# Designing a minibinder for phosphoribosyl-ATP pyrophosphohydrolase

This site poses two chemical problems on one mostly helical surface. One stretch is crowded with carboxylates, which are costly to shield from water unless they find polar partners. Beside it lies a patch of methionines and aromatic rings that offers nonpolar contact. The target is phosphoribosyl-ATP pyrophosphohydrolase from Neisseriales, and the binder has 67 residues.

Target sequence: MSRDRFVTDRHAFMAAAGEPQPQSPVFRPQQLPMWETMLAEELAELREAIDHYRAVDPNDADALAAAQAEFCAEGCDAINVLVGLMISQGLPIDAMADAIHAANMAKCVDGHMVRRDDGKILKPAGWQPADKLGVILAARQRQMEKAQG

Starting binder: MKTMQERKLERRLARARFYAREYENSDGEYARVAAYAFKSSASGLLSNFELSDEDREEFEELLRKIR

A model of the two together, with the target as the first chain:
């Protein structure tokens, strides 16, 4: 089961809509232009929501709540399109997110981040970046084993 | 003078109509994804907005046509 509700819920939505959900990484480049258009449309709506939110009267509690709802909803819509785009190519979102998160958290030393004078987070000795290619290769290997077995 | 919500409805109508045109004017995987984009947009319109009778009939007919 996916740890991320966005991924789990989007799989369910795409299944209900009859949209293919490849089980391992695939290359479907002819799908990309429409997915990019959908993403651009959602990012434009999110920008509108942020602009409205930025201009809201914070002393008008109802207007503030409405602007927050719009901002949060458009943010979720944009995330949903990004997730759908990656699902359409069979990309292992959960495994990739786990690898990236683990690498980011490995920058902690004694429960906190170490920073340079300019605020930049420093890497501890021995730190390794996420093995992103390994995530893809592992997903491909699992599918090859299923097809043979 | 149009409200914020009226302008949002106009954008969402334009978006759904755009996806329908992309489906009708294309083929292959692009058209299949355009149909998906249309169905998602039209469902949101019919569920979340008060549409005129004319607009509602337009999108209900398009949903029957675009599979």
């Amino acid at each position: 089961m996916s740890r991320d509700r966005f991924v789990t819920d989007r799989h369910a939505f795409m299944a209900a809509a009859g949209e293919p959900q490849p089980q391992s990484p695939v290359f479907r480049p002819q799908q990309l232009p429409m997915w990019e258009t959908m993403l651009a449309e959602e990012l434009a709506e999110l920008r509108e929501a942020i602009d409205h939110y930025r201009a809201v009267d914070p002393n008008d509690a109802d207007a503030l709540a409405a602007a927050q709802a719009e901002f949060c909803a458009e943010g979720c819509d944009a995330i949903n399109v990004l997730v759908g785009l990656m699902i359409s190519q069979g990309l292992p979102i959960d495994a990739m997110a786990d690898a990236i998160h683990a690498a980011n958290m490995a920058k902690c030393v004694d429960g906190h981040m170490v920073r340079r004078d300019d605020g930049k987070i420093l890497k501890p000795a021995g730190w390794q970046p996420a093995d992103k290619l390994g995530v893809i290769l592992a997903a491909r290997q699992r599918q090859m084993e299923k097809a043979q077995g | 003078m149009k409200t914020m919500q009226e302008r949002k409805l106009e954008r969402r109508l334009a978006r759904a109509r755009f996806y329908a045109r992309e489906y009708e004017n294309s083929d292959g995987e692009y058209a299949r994804v355009a149909a998906y984009a249309f169905k998602s947009s039209a469902s949101g319109l019919l569920s979340n907005f008060e549409l005129s009778d004319e607009d509602r009939e337009e999108f209900e007919e398009l949903l029957r046509k675009i599979r």

At the outset, binder helix 1 runs along the target's acidic stretch and reaches its Met34 and Met38, while helix 2 covers the nonpolar patch. All structures and outcomes here are computed by a structural model, so they are plausible but untested by experiment. Each step mutates the incumbent, the best design so far, and is judged against it.

## Step 1: p.Arg32Pro

Binder Arg32, in helix 2, forms a salt bridge with target Glu19 and rests against Pro20 in the same loop. For the p.Arg32Pro variant, the predicted affinity declines sharply, and the starting design remains the incumbent.

Proline only grazes target Glu19, and binder Ala34 loses contact with target Met34. The damage is probably twofold: the charge pair disappears, and a residue with no backbone NH disturbs the helix.

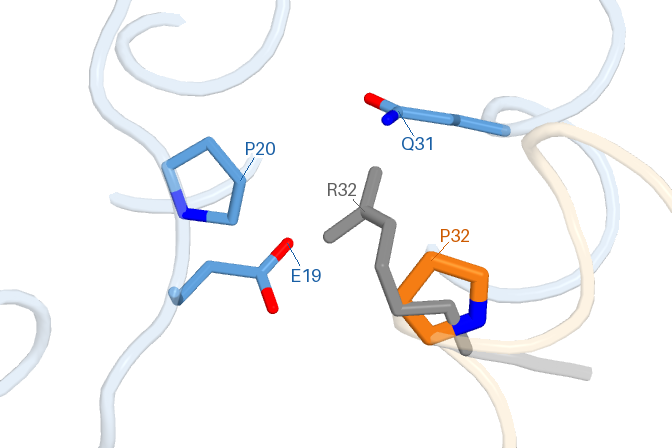
The p.Arg32Pro site near target Glu19, Pro20 and Gln31, with the old side chain gray, the new one orange and target residues blue. Throughout, dashed lines are the polar contacts of just the one model drawn; some don't hold up in repeat predictions, and the text doesn't count them.

## Step 2: p.Arg15His

Binder Arg15, in helix 1, pairs with target Glu42. The p.Arg15His variant is predicted to bind about as well, so it is not kept.

Histidine lies against target Glu41 and hydrogen bonds to it, and binder Tyr19 also gains a hydrogen bond there. Binder Arg12 switches from target Glu45 to Glu42. With carboxylates so closely spaced, a neighbor can apparently take over a vacated partner.

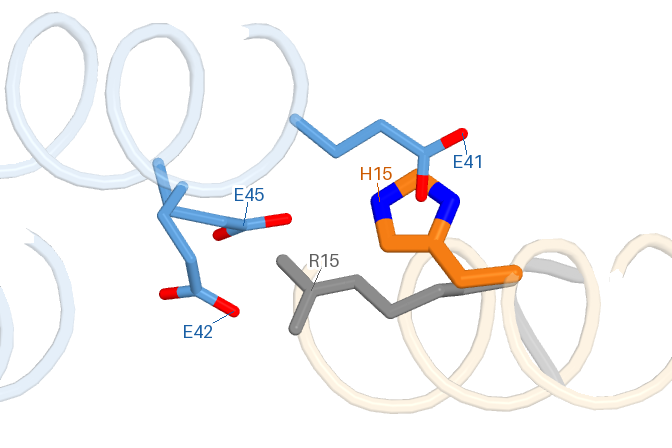
The p.Arg15His site with target Glu41, Glu42 and Glu45.

## Step 3: p.Gln5Arg and p.Ala42Tyr

Neither binder Gln5, in helix 1, nor binder Ala42, in helix 2, touches the target consistently. Together, p.Gln5Arg and p.Ala42Tyr are expected to improve binding, and both enter the incumbent.

The new side chains make no steady contact either. Elsewhere, binder Lys39 hydrogen bonds to the backbone of target Ala17 and binder Ser40 meets target Phe13, while binder Arg12 loses target Glu45. Extra positive charge or a slight shift of helix 2 might help, but the contacts give no clear explanation, and neither mutation can be credited alone.

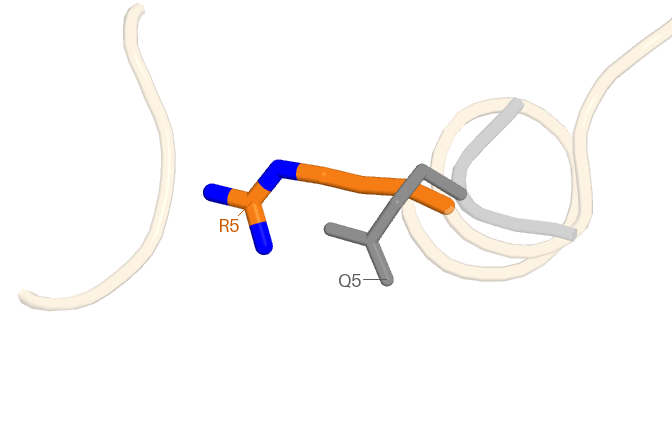
The p.Gln5Arg site, with no target residue near enough to be drawn.

## Step 4: p.Met4Tyr

Binder Met4, near the start of helix 1, leans on target His52. For the p.Met4Tyr variant, the computed affinity improves, making it the new incumbent.

Tyrosine keeps target His52 and adds Glu48, Ala49 and Glu70. A broad ring with a polar tip probably suits this partly charged surface better than a slender methionine. Nearby, binder Arg5 now pairs with target Glu70, and binder Lys8 and Arg11 settle against target Glu45 and Glu48, respectively. The binder gives up the Lys39 hydrogen bond and a salt bridge from Arg15 to target Glu45.

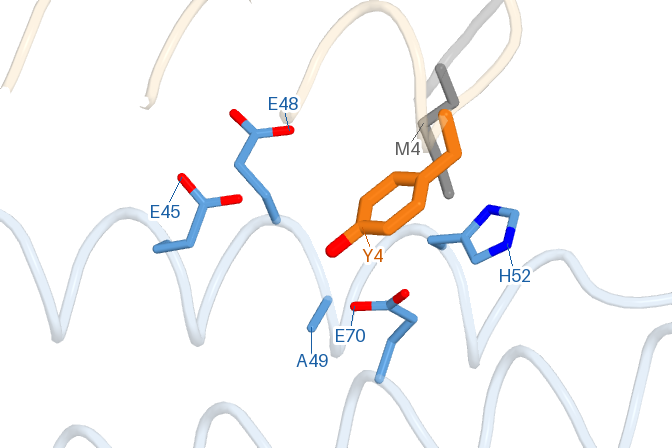
The p.Met4Tyr site with target Glu45, Glu48, Ala49, His52 and Glu70.

## Step 5: p.Tyr36Lys

Binder Tyr36, in helix 2, nestles among target Phe13, Met14, Ala17, Glu19, Trp35 and Met38. The p.Tyr36Lys variant is predicted to bind far worse and is discarded.

The model cannot place this variant reliably, so there are no new contacts to interpret. A likely cause is that lysine removes the ring filling a largely nonpolar pocket and brings a charge that is costly to bury.

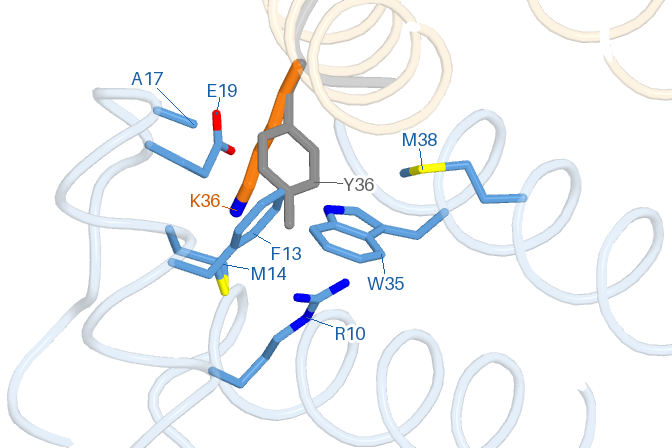
The p.Tyr36Lys variant laid onto the incumbent's pose, with target Arg10, Phe13, Met14, Ala17, Glu19, Trp35 and Met38.

## Step 6: p.Arg12Gln

Binder Arg12, in helix 1, now forms salt bridges with target Glu42, Glu74 and Asp77. The p.Arg12Gln mutation is expected to leave binding roughly as is, and the incumbent stands.

Glutamine hydrogen bonds to target Glu45, while binder Arg11 gains a salt bridge with target Glu48. The lost charge pairs may have been worth less than they looked, since forming them means stripping water from both partners.

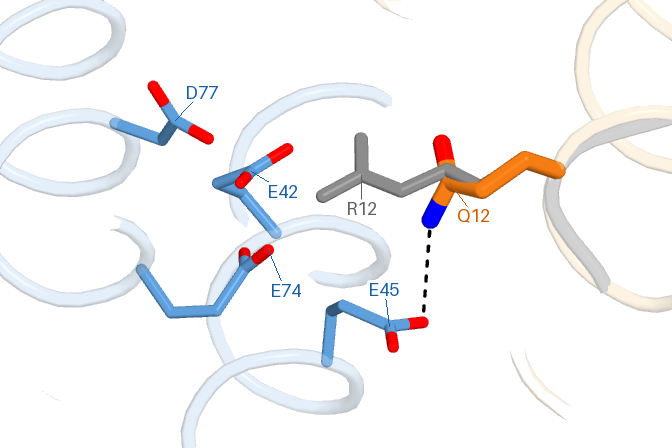
The p.Arg12Gln site with target Glu42, Glu45, Glu74 and Asp77.

## Step 7: p.Glu29Lys and p.Ala37Val

In helix 2, binder Glu29 touches target Gln30 and Gln31, hydrogen bonding to the latter, and binder Ala37 sits against target Met34 and Met38. For the variant with p.Glu29Lys and p.Ala37Val, the predicted affinity drops steeply, and neither mutation is kept.

No trustworthy binding pose emerges. Lysine reverses a charge near target Arg28, while branched valine may crowd the methionines and is less comfortable in a helix than alanine. Either mutation, or both, could be responsible.

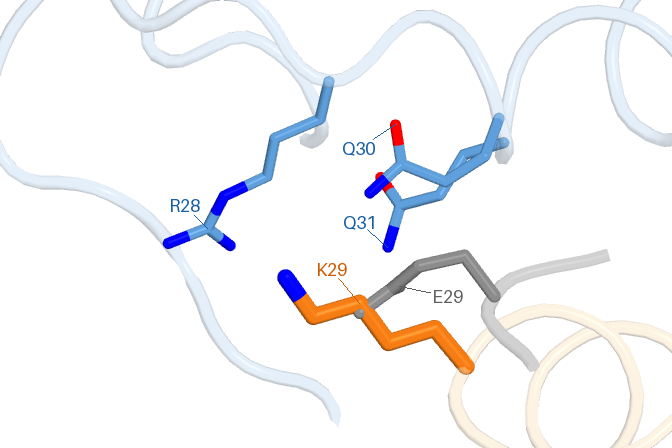
The p.Glu29Lys site with target Arg28, Gln30 and Gln31.

## Step 8: p.Arg15Met

In the incumbent, binder Arg15 lies along target Glu41, hydrogen bonds to its backbone and pairs with target Glu42. The p.Arg15Met variant binds better in the model and becomes the incumbent.

Methionine retains only the packing against target Glu41, whose carboxylate now also engages binder Arg12 and Tyr19. A few contacts fade, including that of binder Ser40 with target Phe13. Since histidine also replaced this arginine without predicted cost, the charge seems dispensable. A flexible, neutral chain may fit best by covering the glutamate's hydrocarbon portion and leaving its tip to neighbors.

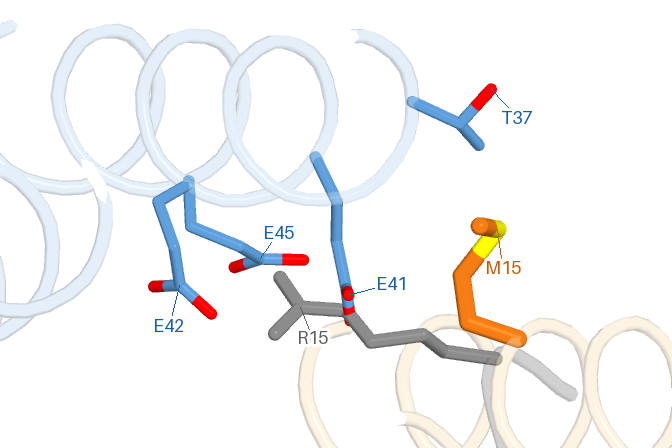
The p.Arg15Met site with target Thr37, Glu41, Glu42 and Glu45.

## Step 9: p.Val33Ile and p.Ala34Lys

In helix 2, binder Val33 fits against target Gln31, Met34 and Trp35, and binder Ala34 also touches target Met34. The combination of p.Val33Ile and p.Ala34Lys is expected to weaken binding and is set aside.

Isoleucine trades target Gln31 for Met38, and lysine still touches target Met34. However, binder Tyr30 slips from target Pro33 and Met34 toward Gln30, and binder Glu29 loses target Gln31. Added bulk plausibly displaces the start of helix 2, though the two mutations' effects cannot be separated.

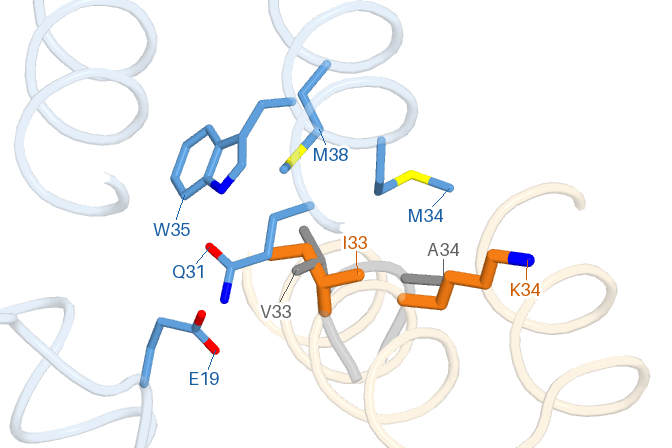
The p.Val33Ile and p.Ala34Lys sites with target Glu19, Gln31, Met34, Trp35 and Met38.

## Step 10: p.Lys8His

Binder Lys8, in helix 1, pairs with target Glu70 and Glu74. For the p.Lys8His variant, the modelled affinity holds steady, so lysine stays.

Histidine hydrogen bonds to target Glu74, while binder Arg11 settles against target Glu45 and binder Ser40 regains target Phe13. A hydrogen bond donor appears sufficient here, perhaps because neighboring arginines already supply positive charge.

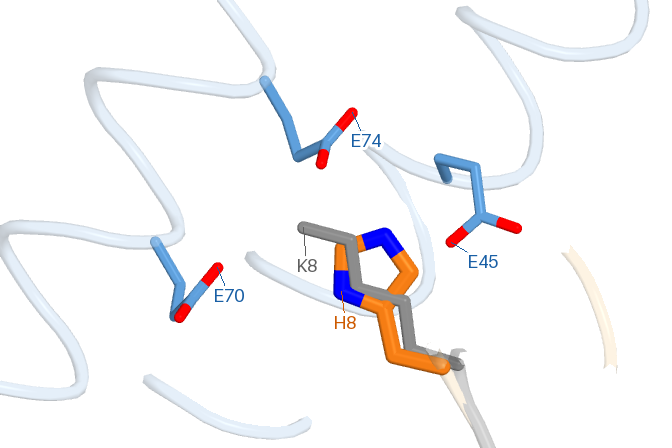
The p.Lys8His site with target Glu45, Glu70 and Glu74.

## Step 11: p.Lys8Arg

The same binder lysine, paired with target Glu70 and Glu74, now becomes arginine. The p.Lys8Arg variant is predicted to bind about as well, leaving the incumbent unchanged.

Arginine reproduces those salt bridges, and binder Ser40 again reaches target Phe13. Taken with the histidine result, this suggests a position that accepts donors of quite different shapes.

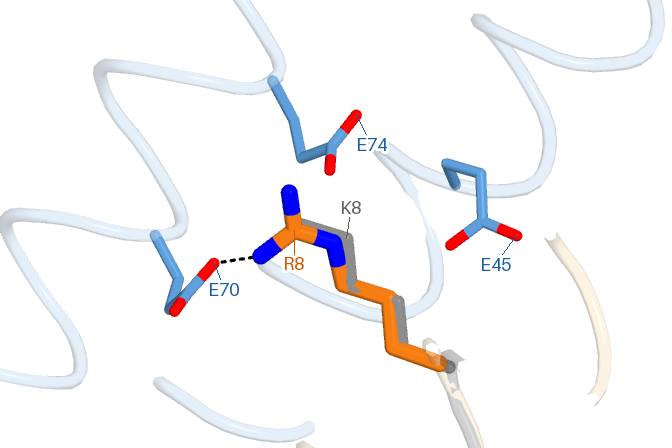
The p.Lys8Arg site with target Glu45, Glu70 and Glu74.

## Step 12: p.Tyr19Met and p.Arg32Phe

Binder Tyr19, in helix 1, covers target Met34 and Met38 and hydrogen bonds to target Glu41. Binder Arg32 still holds the target's Glu19 and Pro20. Combining p.Tyr19Met with p.Arg32Phe is expected to weaken binding, and both are dropped.

Methionine only brushes the tyrosine's former partners. Phenylalanine rests on the target loop but cannot form a salt bridge. Binder Tyr36 gains a hydrogen bond to target Arg10, which apparently does not compensate. Each mutation removes a polar interaction, so either could contribute.

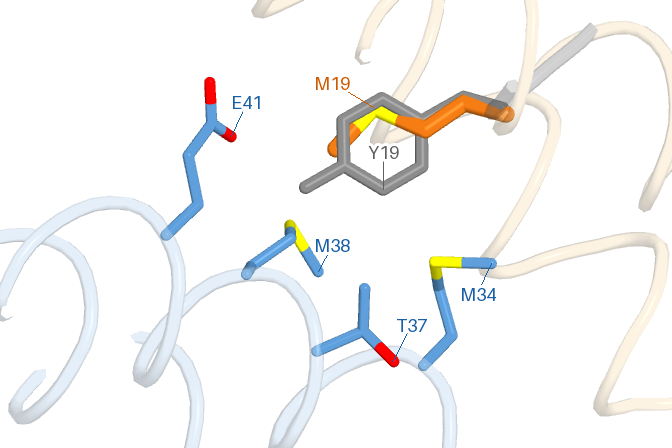
The p.Tyr19Met site with target Met34, Thr37, Met38 and Glu41.

## Step 13: p.Ala34Asp

Binder Ala34 presents its methyl group to target Met34. For the p.Ala34Asp variant, the predicted affinity declines, and alanine is retained.

Aspartate makes only marginal contact with that methionine. Binder Tyr30 again leaves target Pro33 and Met34, binder Val33 loses target Gln31, and binder Arg32 comes close to the like-charged target Arg28. A carboxylate is probably a poor neighbor for this nonpolar surface. The resemblance to step 9 suggests that position 34 prefers something small and uncharged.

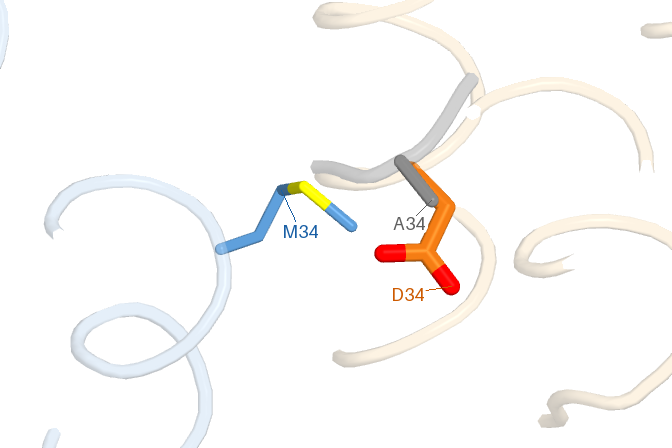
The p.Ala34Asp site with target Met34.

## Step 14: p.Tyr36Arg

Binder Tyr36 still occupies the pocket formed by target Phe13, Met14, Ala17, Glu19, Trp35 and Met38. The p.Tyr36Arg variant binds worse in the model and is not carried forward.

Arginine forms a salt bridge with target Glu19, but abandons the nonpolar contacts and approaches the positive target Arg10. Binder Ala37 also loses target Met34. The new charge pair may explain why the predicted loss is milder than with lysine, yet neither cation seems able to replace the ring.

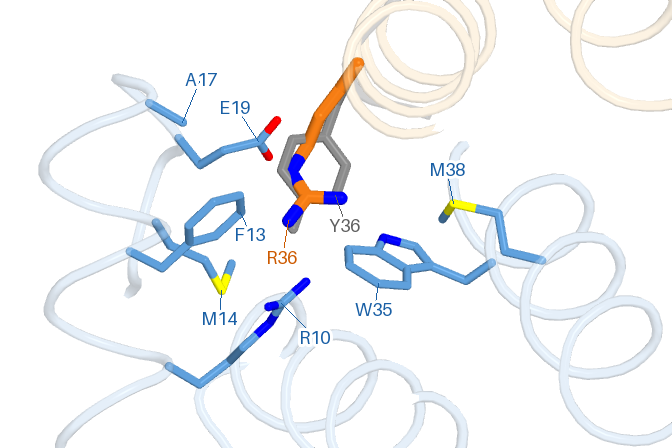
The p.Tyr36Arg site with target Arg10, Phe13, Met14, Ala17, Glu19, Trp35 and Met38.

## Step 15: p.Arg12Tyr and p.Val33Leu

Binder Arg12 now pairs with target Glu41, Glu42, Glu74 and Asp77 and lies against Glu45. Binder Val33 touches target Gln31, Met34 and Trp35. Together, p.Arg12Tyr and p.Val33Leu are expected to weaken binding greatly, so the incumbent stays.

Tyrosine keeps target Glu45 and hydrogen bonds to Glu74, while leucine keeps valine's partners. Binder Tyr19 loses its hydrogen bond to target Glu41, and binder Ala34 loses target Met34. Glutamine was tolerated at position 12 in an earlier incumbent, so lost charge alone is a doubtful explanation. The ring's bulk or leucine's different shape may matter, but neither is isolated.

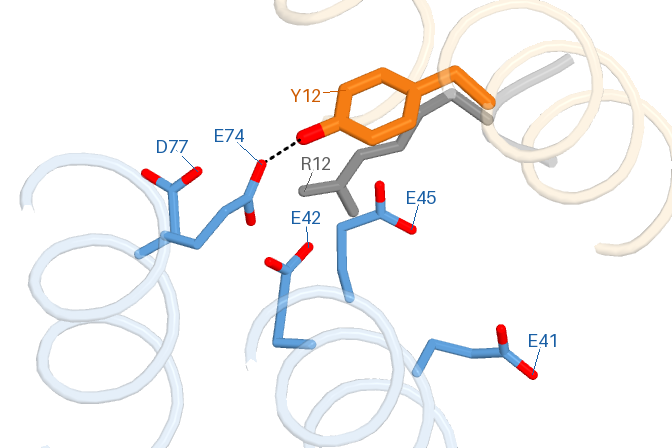
The p.Arg12Tyr site with target Glu41, Glu42, Glu45, Glu74 and Asp77.

## Step 16: p.Phe18Leu

Binder Phe18, in helix 1, makes only glancing contact with target Thr37. For the p.Phe18Leu variant, the computed affinity is essentially unchanged, and phenylalanine stays.

Leucine skims the same threonine just as lightly. This position probably lies too far toward the rim for the ring to matter.

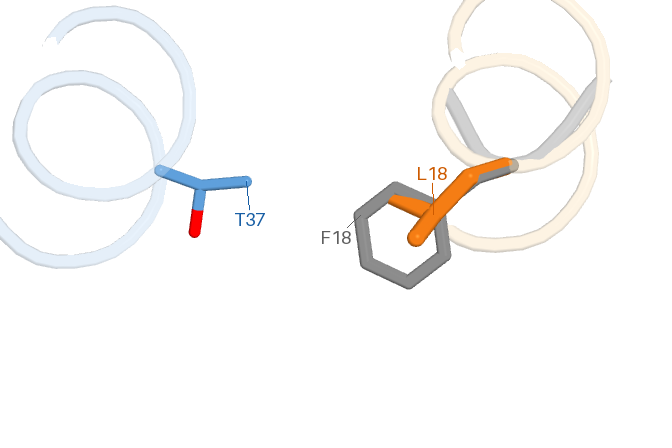
The p.Phe18Leu site with target Thr37.

## The final design

The best design is the incumbent from step 8, carrying p.Met4Tyr, p.Gln5Arg, p.Arg15Met and p.Ala42Tyr. It is predicted to bind far better than the starting design, with a confidently modelled interface.

Final binder: MKTYRERKLERRLAMARFYAREYENSDGEYARVAAYAFKSSYSGLLSNFELSDEDREEFEELLRKIR

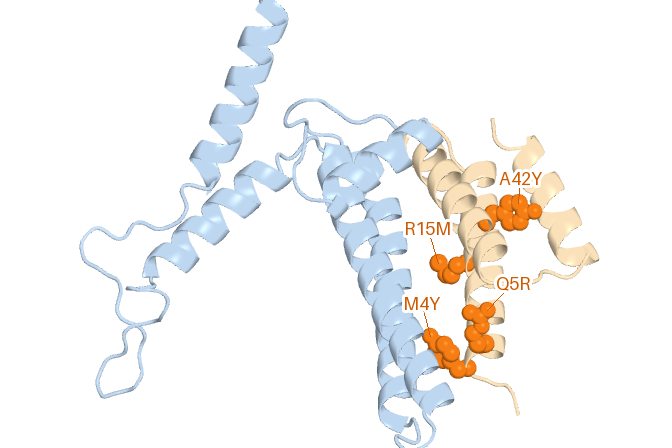
The final complex, with the target pale blue, the binder pale orange and the side chains that differ from the start as orange spheres.

## What this target wants

On helix 2, the predictions favor an aromatic ring at binder position 36, in the pocket around target Phe13, Met14, Trp35 and Met38. They also favor compact nonpolar residues against target Met34: binder Val33, Ala34 and Ala37, although positions 33 and 37 were only changed in pairs. Binder Arg32 is best left facing target Glu19, with Glu29 and Tyr30 at the start of the helix.

On helix 1, the predictions favor tyrosine at position 4 beside target His52, and methionine at position 15 against target Glu41. Binder Tyr19 appears useful for linking the target's methionines to that glutamate. Arginines at positions 5, 11 and 12 and lysine at 8 complement the acidic stretch, but other hydrogen bond donors can serve at 8 and 12, and position 18 accepts leucine.

The predictions argue against proline at binder position 32, charged residues at 34 or 36, and, more tentatively, extra bulk against the target's methionines. Overall, they favor close packing, with charge kept to the places where the target offers a partner.